# Designing a minibinder for an Aeromicrobium acetyltransferase

The target, [ribosomal protein bS18]-alanine N-acetyltransferase from Aeromicrobium: MIRAATLTDLAVLTEIEAACFGDDAWTSSLVEAELSVATRSVLLSCDDAAVVGYGSIMVVDNVADLQRIAVLPEARRRCLGRDLLESLLSTAIERGAARILLDVAASNEAAMGLYAGFGFTTIARRRGYYANGSSALVMEKSLEKKS

The starting design, a 94-residue minibinder: QKFPSLYFASPEEFKKELKKRPDKNLLEKAEKYLKELEFEKEENRKIAEEQLKRAKELLKKYPDDPAEALYQFFRTAERGIAHFIVNRLLFGNR

The predicted pose of the binder on its target:
Amino acid sequence: MIRAATLTDLAVLTEIEAACFGDDAWTSSLVEAELSVATRSVLLSCDDAAVVGYGSIMVVDNVADLQRIAVLPEARRRCLGRDLLESLLSTAIERGAARILLDVAASNEAAMGLYAGFGFTTIARRRGYYANGSSALVMEKSLEKKS
Amino acid sequence: QKFPSLYFASPEEFKKELKKRPDKNLLEKAEKYLKELEFEKEENRKIAEEQLKRAKELLKKYPDDPAEALYQFFRTAERGIAHFIVNRLLFGNR
Repeated sequence: MIRAATLTDLAVLTEIEAACFGDDAWTSSLVEAELSVATRSVLLSCDDAAVVGYGSIMVVDNVADLQRIAVLPEARRRCLGRDLLESLLSTAIERGAARILLDVAASNEAAMGLYAGFGFTTIARRRGYYANGSSALVMEKSLEKKS
Repeated sequence: QKFPSLYFASPEEFKKELKKRPDKNLLEKAEKYLKELEFEKEENRKIAEEQLKRAKELLKKYPDDPAEALYQFFRTAERGIAHFIVNRLLFGNR
């Protein structure tokens, strides 16, 4: 099940951040900001009663920016990441976005596979951006059906 | 909620948010970010460079009010990497 996040979800989202991102996790203050800012839309993925993932988009004018998508490893096998991204893209379209962009580490094979499956393509990169030497890829998807 | 998804509610609200994150070197940082990108299609680099040039011209038009210049940049924004970069530098958490 996909639902909108509220401030009552702050603790569980902070835990998902730690589990998914380790030293790169957002602090609870940063997660709270995502939940409070009008340009953001934050959705949760739930497996029964358990929150197992979340994602955040920022829409400014007609450009969306996929700020975060995180799914606990156990939930990835059940296509919950695909359902979450599909809902985030639908939300971006509803909010008037004509395209959505993101950056992602090239070494993040799970995320790369997910984005490629939704038609994101790499449009630029920064080589050696991350500490592990991986490139930061900028990917884009058009949200207009009549290109 | 301060900012509707399609536009900022007012120049004053946008300027208030910018004051929380002052960065007089924002466009220089964006230009450096852009220089470090390797584009799959180089025409997209030119488009991004033109977008940043527009932002610089707006800052010259509003020399004592850079928040207004950036507000106008976002209001006249088209799809593009320059807006993505500037959004990430201003409002991103990375």

The binder's loop at residues 37–40 runs along the target's T122–R127, pairing backbone to backbone. Its last helix lies across the target's sheet near M58, D65 and L101, and its tail reaches W26, L30 and E34 of the target.

All structures and binding effects here are computed predictions, with no experimental measurements. Each candidate mutates the reference, the best design so far, and is compared with it.

## The strand-pairing loop and its surroundings

Is the L37Q variant predicted to be a stronger binder? No, a far weaker one. L37 rests against the target's A124, R125 and R126, while the glutamine candidate cannot be placed reliably on the target. A polar amide probably suits this patch less well than leucine's hydrocarbon.

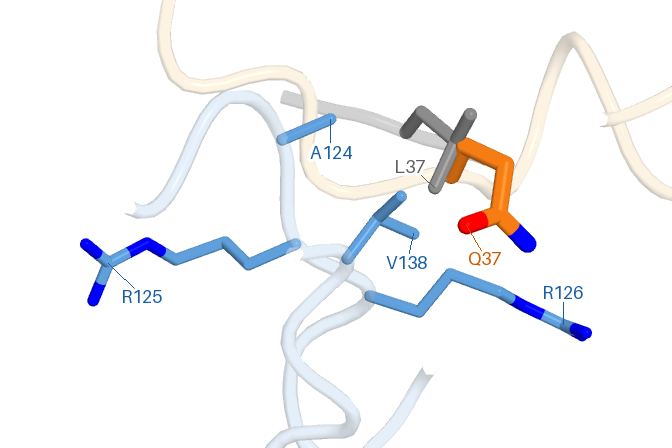
L37Q overlaid on the reference pose near target A124, R125 and R126, with the old side chain gray, the new one orange and target residues blue. In every panel, a dashed line is a polar contact in that particular model; the text counts only contacts that most of the models share.

Does predicted binding survive P22V+G80P+H83A intact? Yes, it is about the same, and the reference stays. G80 only grazes the target's R99, whereas proline meets V63, R99 and L101. Positions 22 and 83 make no lasting contact before or after. The pose shifts and the binder's R79 and R94 each lose a contact, perhaps offsetting the new packing.

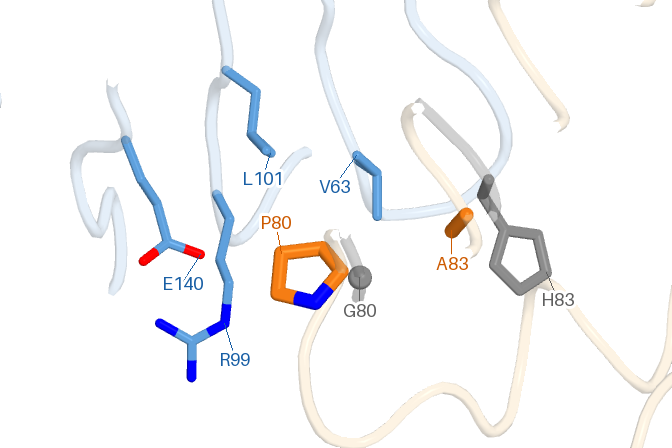
G80P and H83A beside target V63, R99 and L101.

Should I expect F8Y to boost binding? No, expect little change. F8 lies against the target's V60 and tyrosine against T39 instead, apparently an even trade. The mutation is not kept.

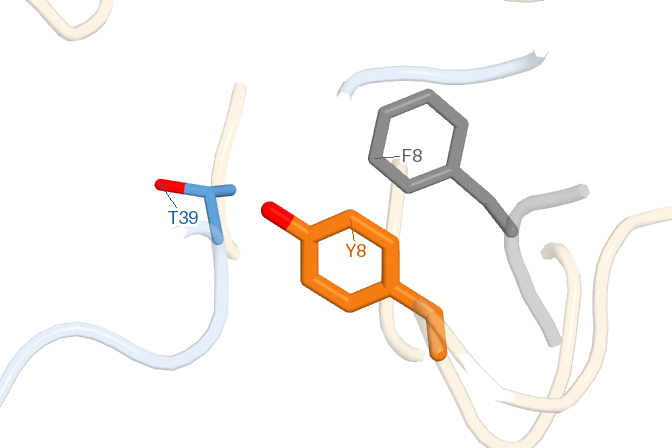
F8Y near target T39, with the old binder overlaid on the new pose.

## The helix across the sheet

Is I81L a stronger binder in the model? No, it binds about as well and is set aside. Both side chains touch the target's I123, as suits two hydrophobic residues of equal size. A new contact between binder H83 and target V63 brings no evident benefit.

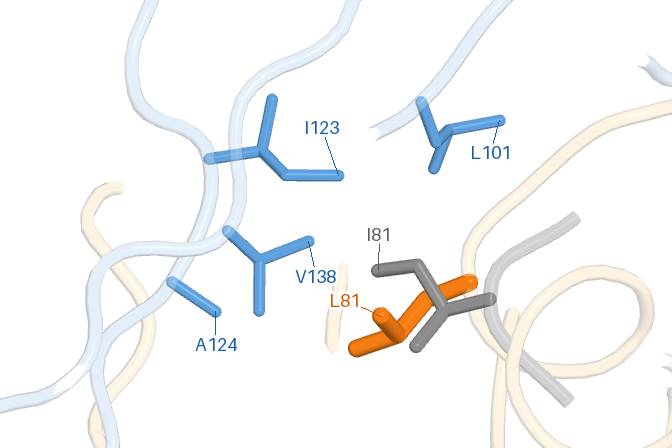
I81L among target L101, I123, A124 and V138.

Does modelled binding hold up under F84W? Yes, and it improves, making this the new reference. F84 sits on the target's D65, L101, L102, D103 and V138. Tryptophan keeps all but D103 and adds a hydrogen bond to D65, while binder I81 gains contact with target L101. A broad ring with a hydrogen-bond donor seems to suit this hydrophobic patch with an acidic rim.

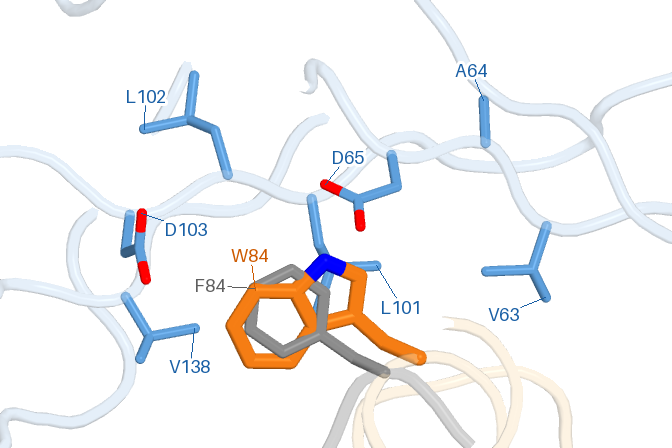
F84W with target D65, L101, L102, D103 and V138.

Should I expect a boost from L27F+W84L+N93G? No, expect a steep decline, with no dependable pose. L27 has no regular contact with the target, but leucine at 84 gives up the ring and its bond to target D65, and glycine removes the side chain that bonds to target E34. Either loss could matter, and the three effects cannot be separated.

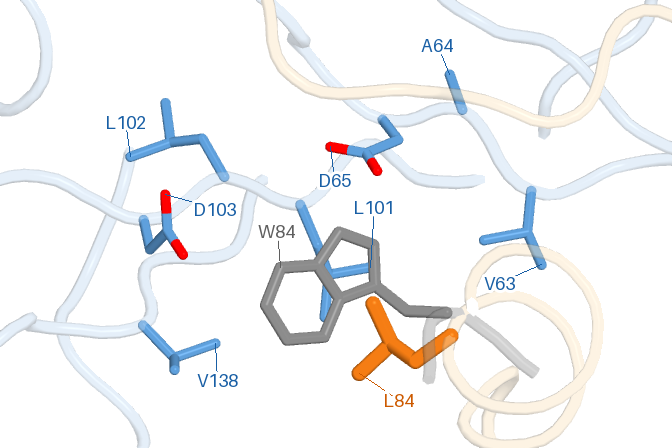
W84L overlaid on the reference pose near target D65, L101 and V138.

## The periphery and the central contacts

Is the Y33V variant computed to bind more strongly? No, about as well, so tyrosine stays. Y33 leans on the target's R126, which the shorter valine hardly reaches. That contact appears to contribute little.

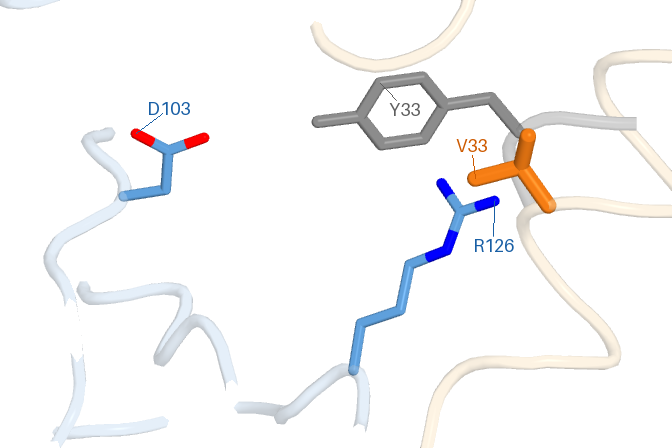
Y33V near target D103 and R126.

Does predicted binding come through Q1D intact? Yes, essentially unchanged. Neither residue at the binder's N-terminus stays in touch with the target, so the added charge has no obvious partner. The reference stands.

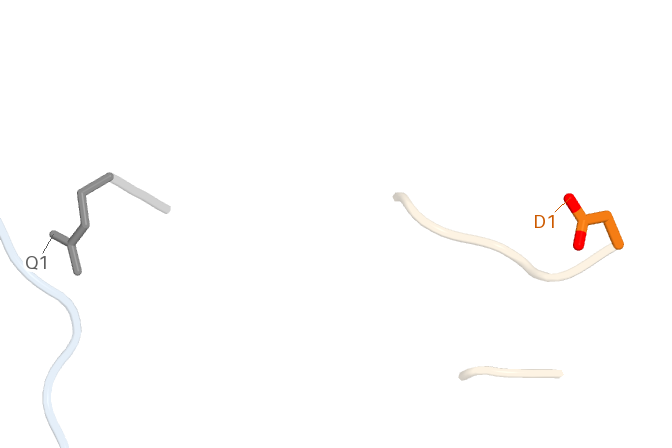
Q1D, with the old binder overlaid on the new pose and no target residue close enough to draw.

Should I expect N87M to strengthen binding? Yes, a boost is likely, and methionine is carried forward. In the reference, N87 touches only the target's V60, while methionine spreads over M58, V60, V63 and A64. A flexible, nonpolar chain plausibly covers this greasy surface better than a short amide. The binder's L6 and N93 also pick up contacts, with target R95 and L30 respectively.

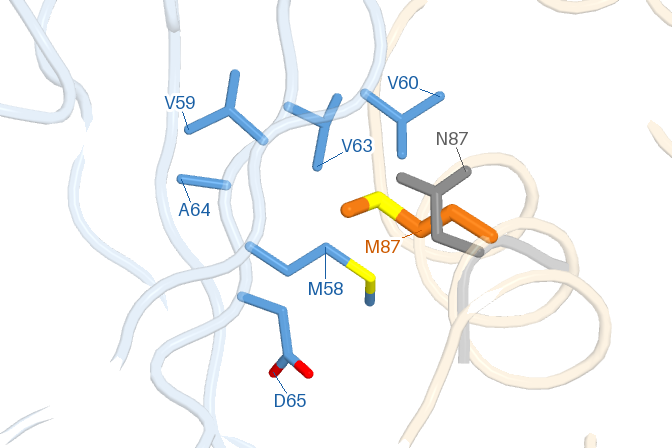
N87M against target M58, V60, V63 and A64.

Is L37H predicted to make a stronger binder? No, a much weaker one. Leucine's contacts with the target's A124 and R126 give way to a model with no trustworthy binding position. As with glutamine, a more polar side chain of another shape seems a poor fit here.

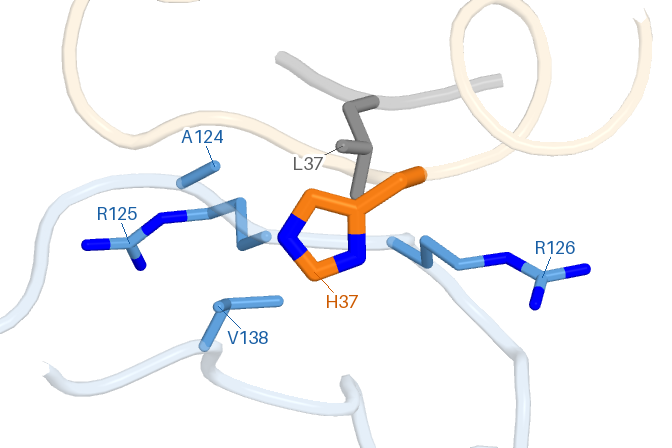
L37H overlaid on the reference pose beside target A124, R125 and R126.

## Charged and polar contacts around the helix and tail

Does computed binding survive R88K intact? No, it weakens. Lysine keeps both of arginine's salt bridges, to the target's D65 and D103, so those contacts do not explain the drop. Arginine's broad guanidinium group may span the two acids better. Nearby packing also changes, with the binder's I81 and H83 each losing a contact and W84 gaining one.

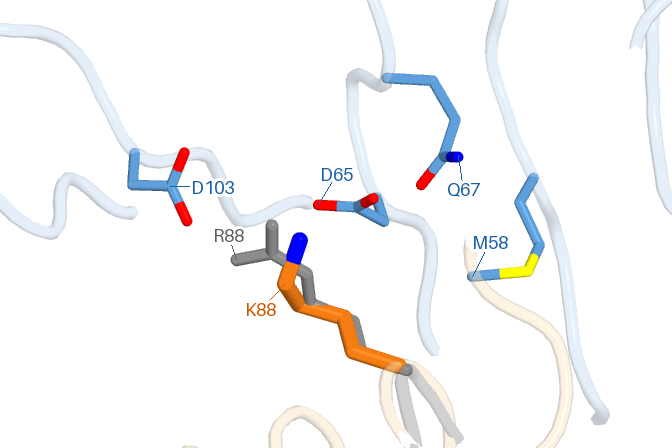
R88K with target D65 and D103.

Should I expect L6G+H83K+N93H to boost binding? Yes, a gain is likely, and all three enter the reference. Glycine gives up most of L6's contact with the target's V59 and R95. H83 rests on target V60 and V63, whereas lysine keeps V63 and adds a salt bridge to D61 and a hydrogen bond to N62. Histidine at 93 retains asparagine's contacts with target W26 and L30 and adds a hydrogen bond to E34. Binder Y7 also bonds to the backbone of target T39. This candidate alone cannot show which mutation deserves the credit.

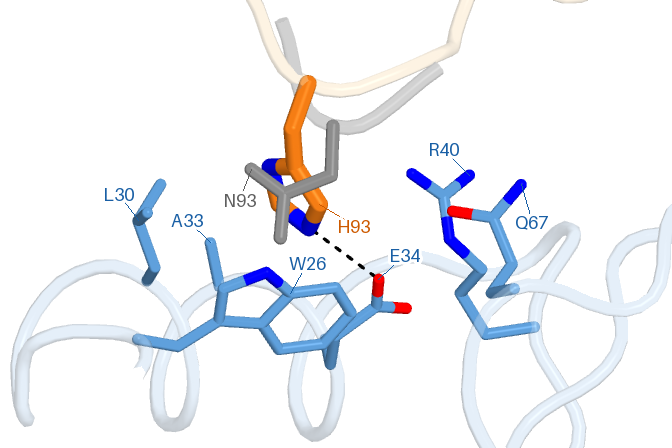
N93H among target W26, L30 and E34.

Is the K83H variant a stronger binder in the prediction? No, it is weaker. Histidine still touches the target's V63, but the links to D61 and N62 disappear, and new contacts elsewhere do not compensate. Because only position 83 is reverted, this suggests that lysine's reach and positive charge contribute to the previous gain.

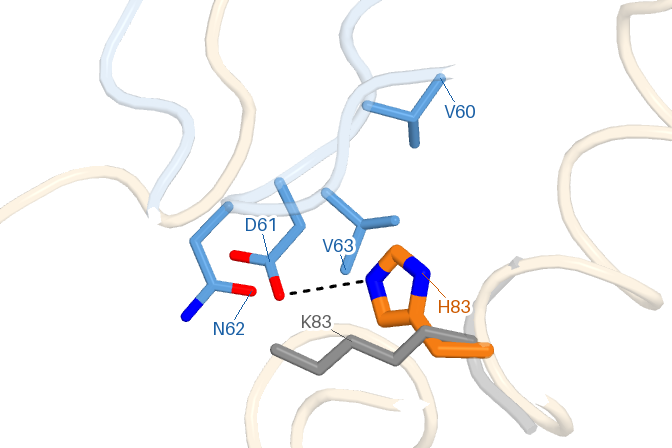
K83H beside target D61, N62 and V63.

Does modelled binding withstand E38F+M87I+R88I? No, it weakens sharply, and no convincing pose emerges. The mutations remove the charges that pair E38 with target R127 and R88 with target D65 and D103. They also put a shorter, branched chain where M87 covers target M58, V60 and V63. The lost salt bridges are plausible causes, though no one mutation can be blamed.

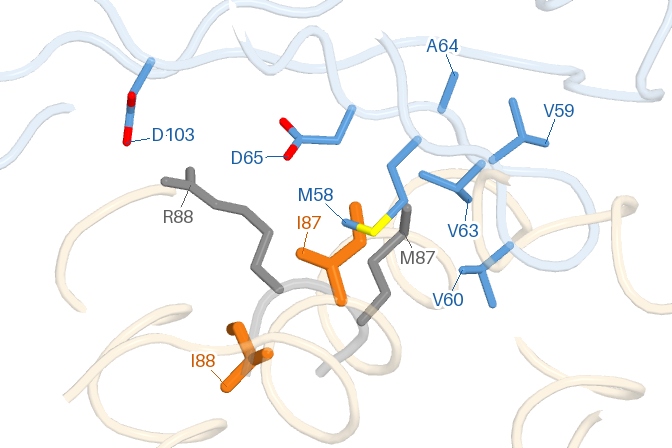
M87I and R88I overlaid on the reference pose near target M58, V60, D65 and D103.

Should I expect better binding from R75H+M87R+H93Y? No, expect a large decline. Position 75 loses its salt bridge to the target's D61. Arginine at 87 keeps target V60 and V63 but loses M58, and brings charge to a nonpolar patch. Tyrosine at 93 leaves the target's W26, L30 and E34 and only brushes R40. Binder Y7 loses its hold too, so the damage may be shared among several sites.

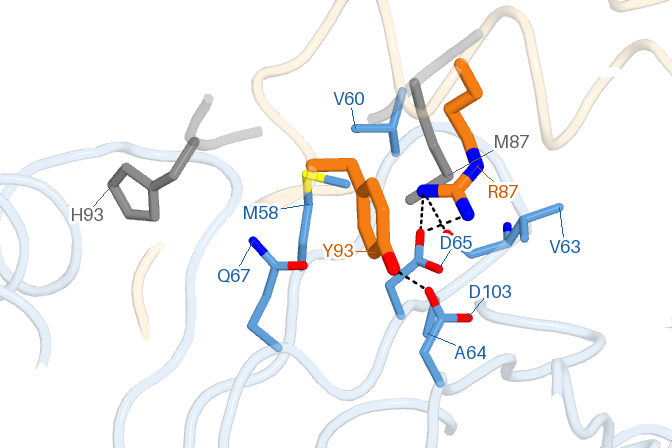
M87R and H93Y with target M58, V60, V63 and D65.

## Nonpolar contacts of the loop and helix

Is E36M+L37Y+F91L predicted to bind more strongly? No, far more weakly, and its placement is uncertain. Methionine cannot form E36's salt bridge to the target's R126, tyrosine adds bulk where L37 meets target A124 and R126, and leucine replaces the ring lying on target V60. The two earlier substitutions at 37 make tyrosine a suspect, but it is not tested alone.

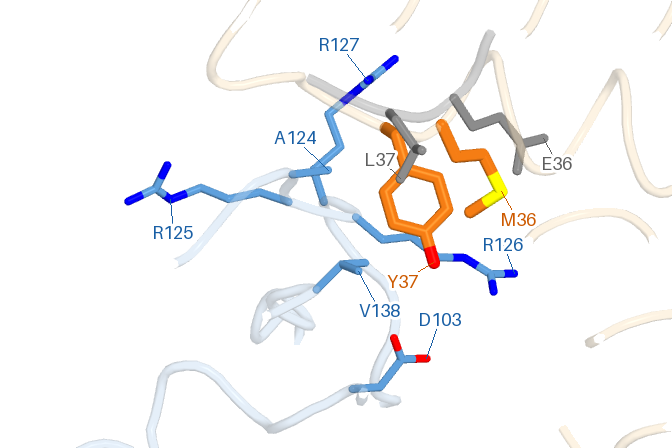
L37Y and E36M near target A124, R125, R126 and R127.

Does predicted binding survive F3R+W84L+H93L intact? No, it falls steeply, and the pose moves. Position 3 has no stable contact either way. Leucine at 84 keeps only the target's L101, losing V63, D65, L102 and V138. Leucine at 93 leaves target W26, L30 and E34 and merely skims D65 and Q67. Both candidates containing W84L also change position 93, so the two losses remain entangled.

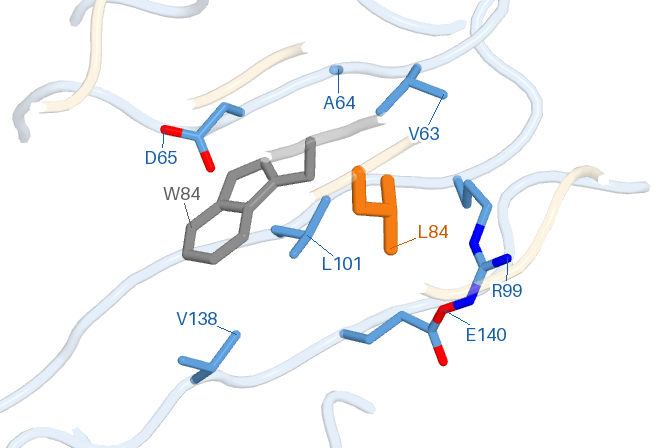
W84L near target V63, D65, L101 and V138.

Should I expect F39V to boost binding? No, expect a decline. F39 sits against the target's A124, while valine makes only glancing contact with I123 and A124. Neighboring binder residue E40 also loses its packing on target T122. The larger ring probably helps seat the loop against the strand.

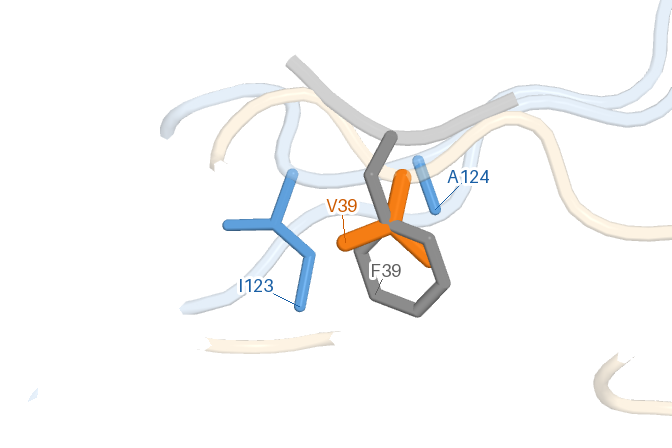
F39V beside target I123 and A124.

## The interface as a whole

The best design carries L6G+H83K+F84W+N87M+N93H. It is predicted to bind far better than the starting design, and its interface is modelled with confidence.

Its sequence: QKFPSGYFASPEEFKKELKKRPDKNLLEKAEKYLKELEFEKEENRKIAEEQLKRAKELLKKYPDDPAEALYQFFRTAERGIAKWIVMRLLFGHR

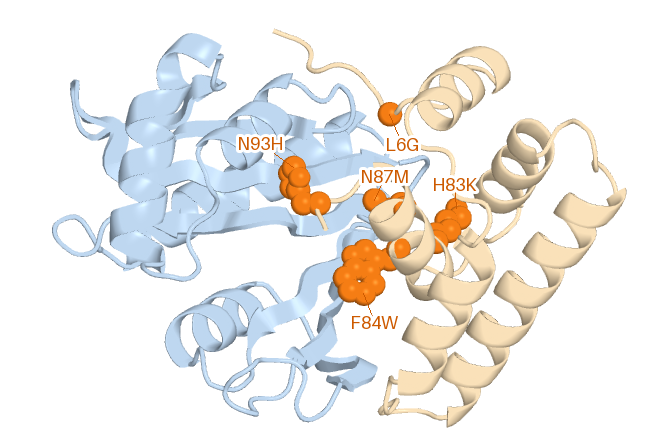
The final complex, with the target pale blue, the binder pale orange and side chains that differ from the start as orange spheres.

Along the target's T122–R127 strand, the predictions favor leucine at binder position 37 and a large hydrophobic residue such as phenylalanine at 39. Around them, the binder's E36, E38 and E40 pair with the target's R126, R127 and R125, although none of these glutamates is tested alone.

Across the sheet, the predictions favor tryptophan at 84, covering target L101 and V138 while bonding to D65, and methionine at 87, on target M58, V60 and V63. The nearby acids call for positive partners: lysine at 83 for target D61, and arginine at 88 for target D65 and D103. Histidine at 93 fits target W26, L30 and E34, but its separate value is unresolved.

The changes tried at binder positions 1, 8, 33 and 81 make little computed difference. The predictions argue against polar replacements for L37, a small side chain at 39, histidine in place of K83, lysine in place of R88, and combinations that strip several of these packing contacts and polar bonds at once.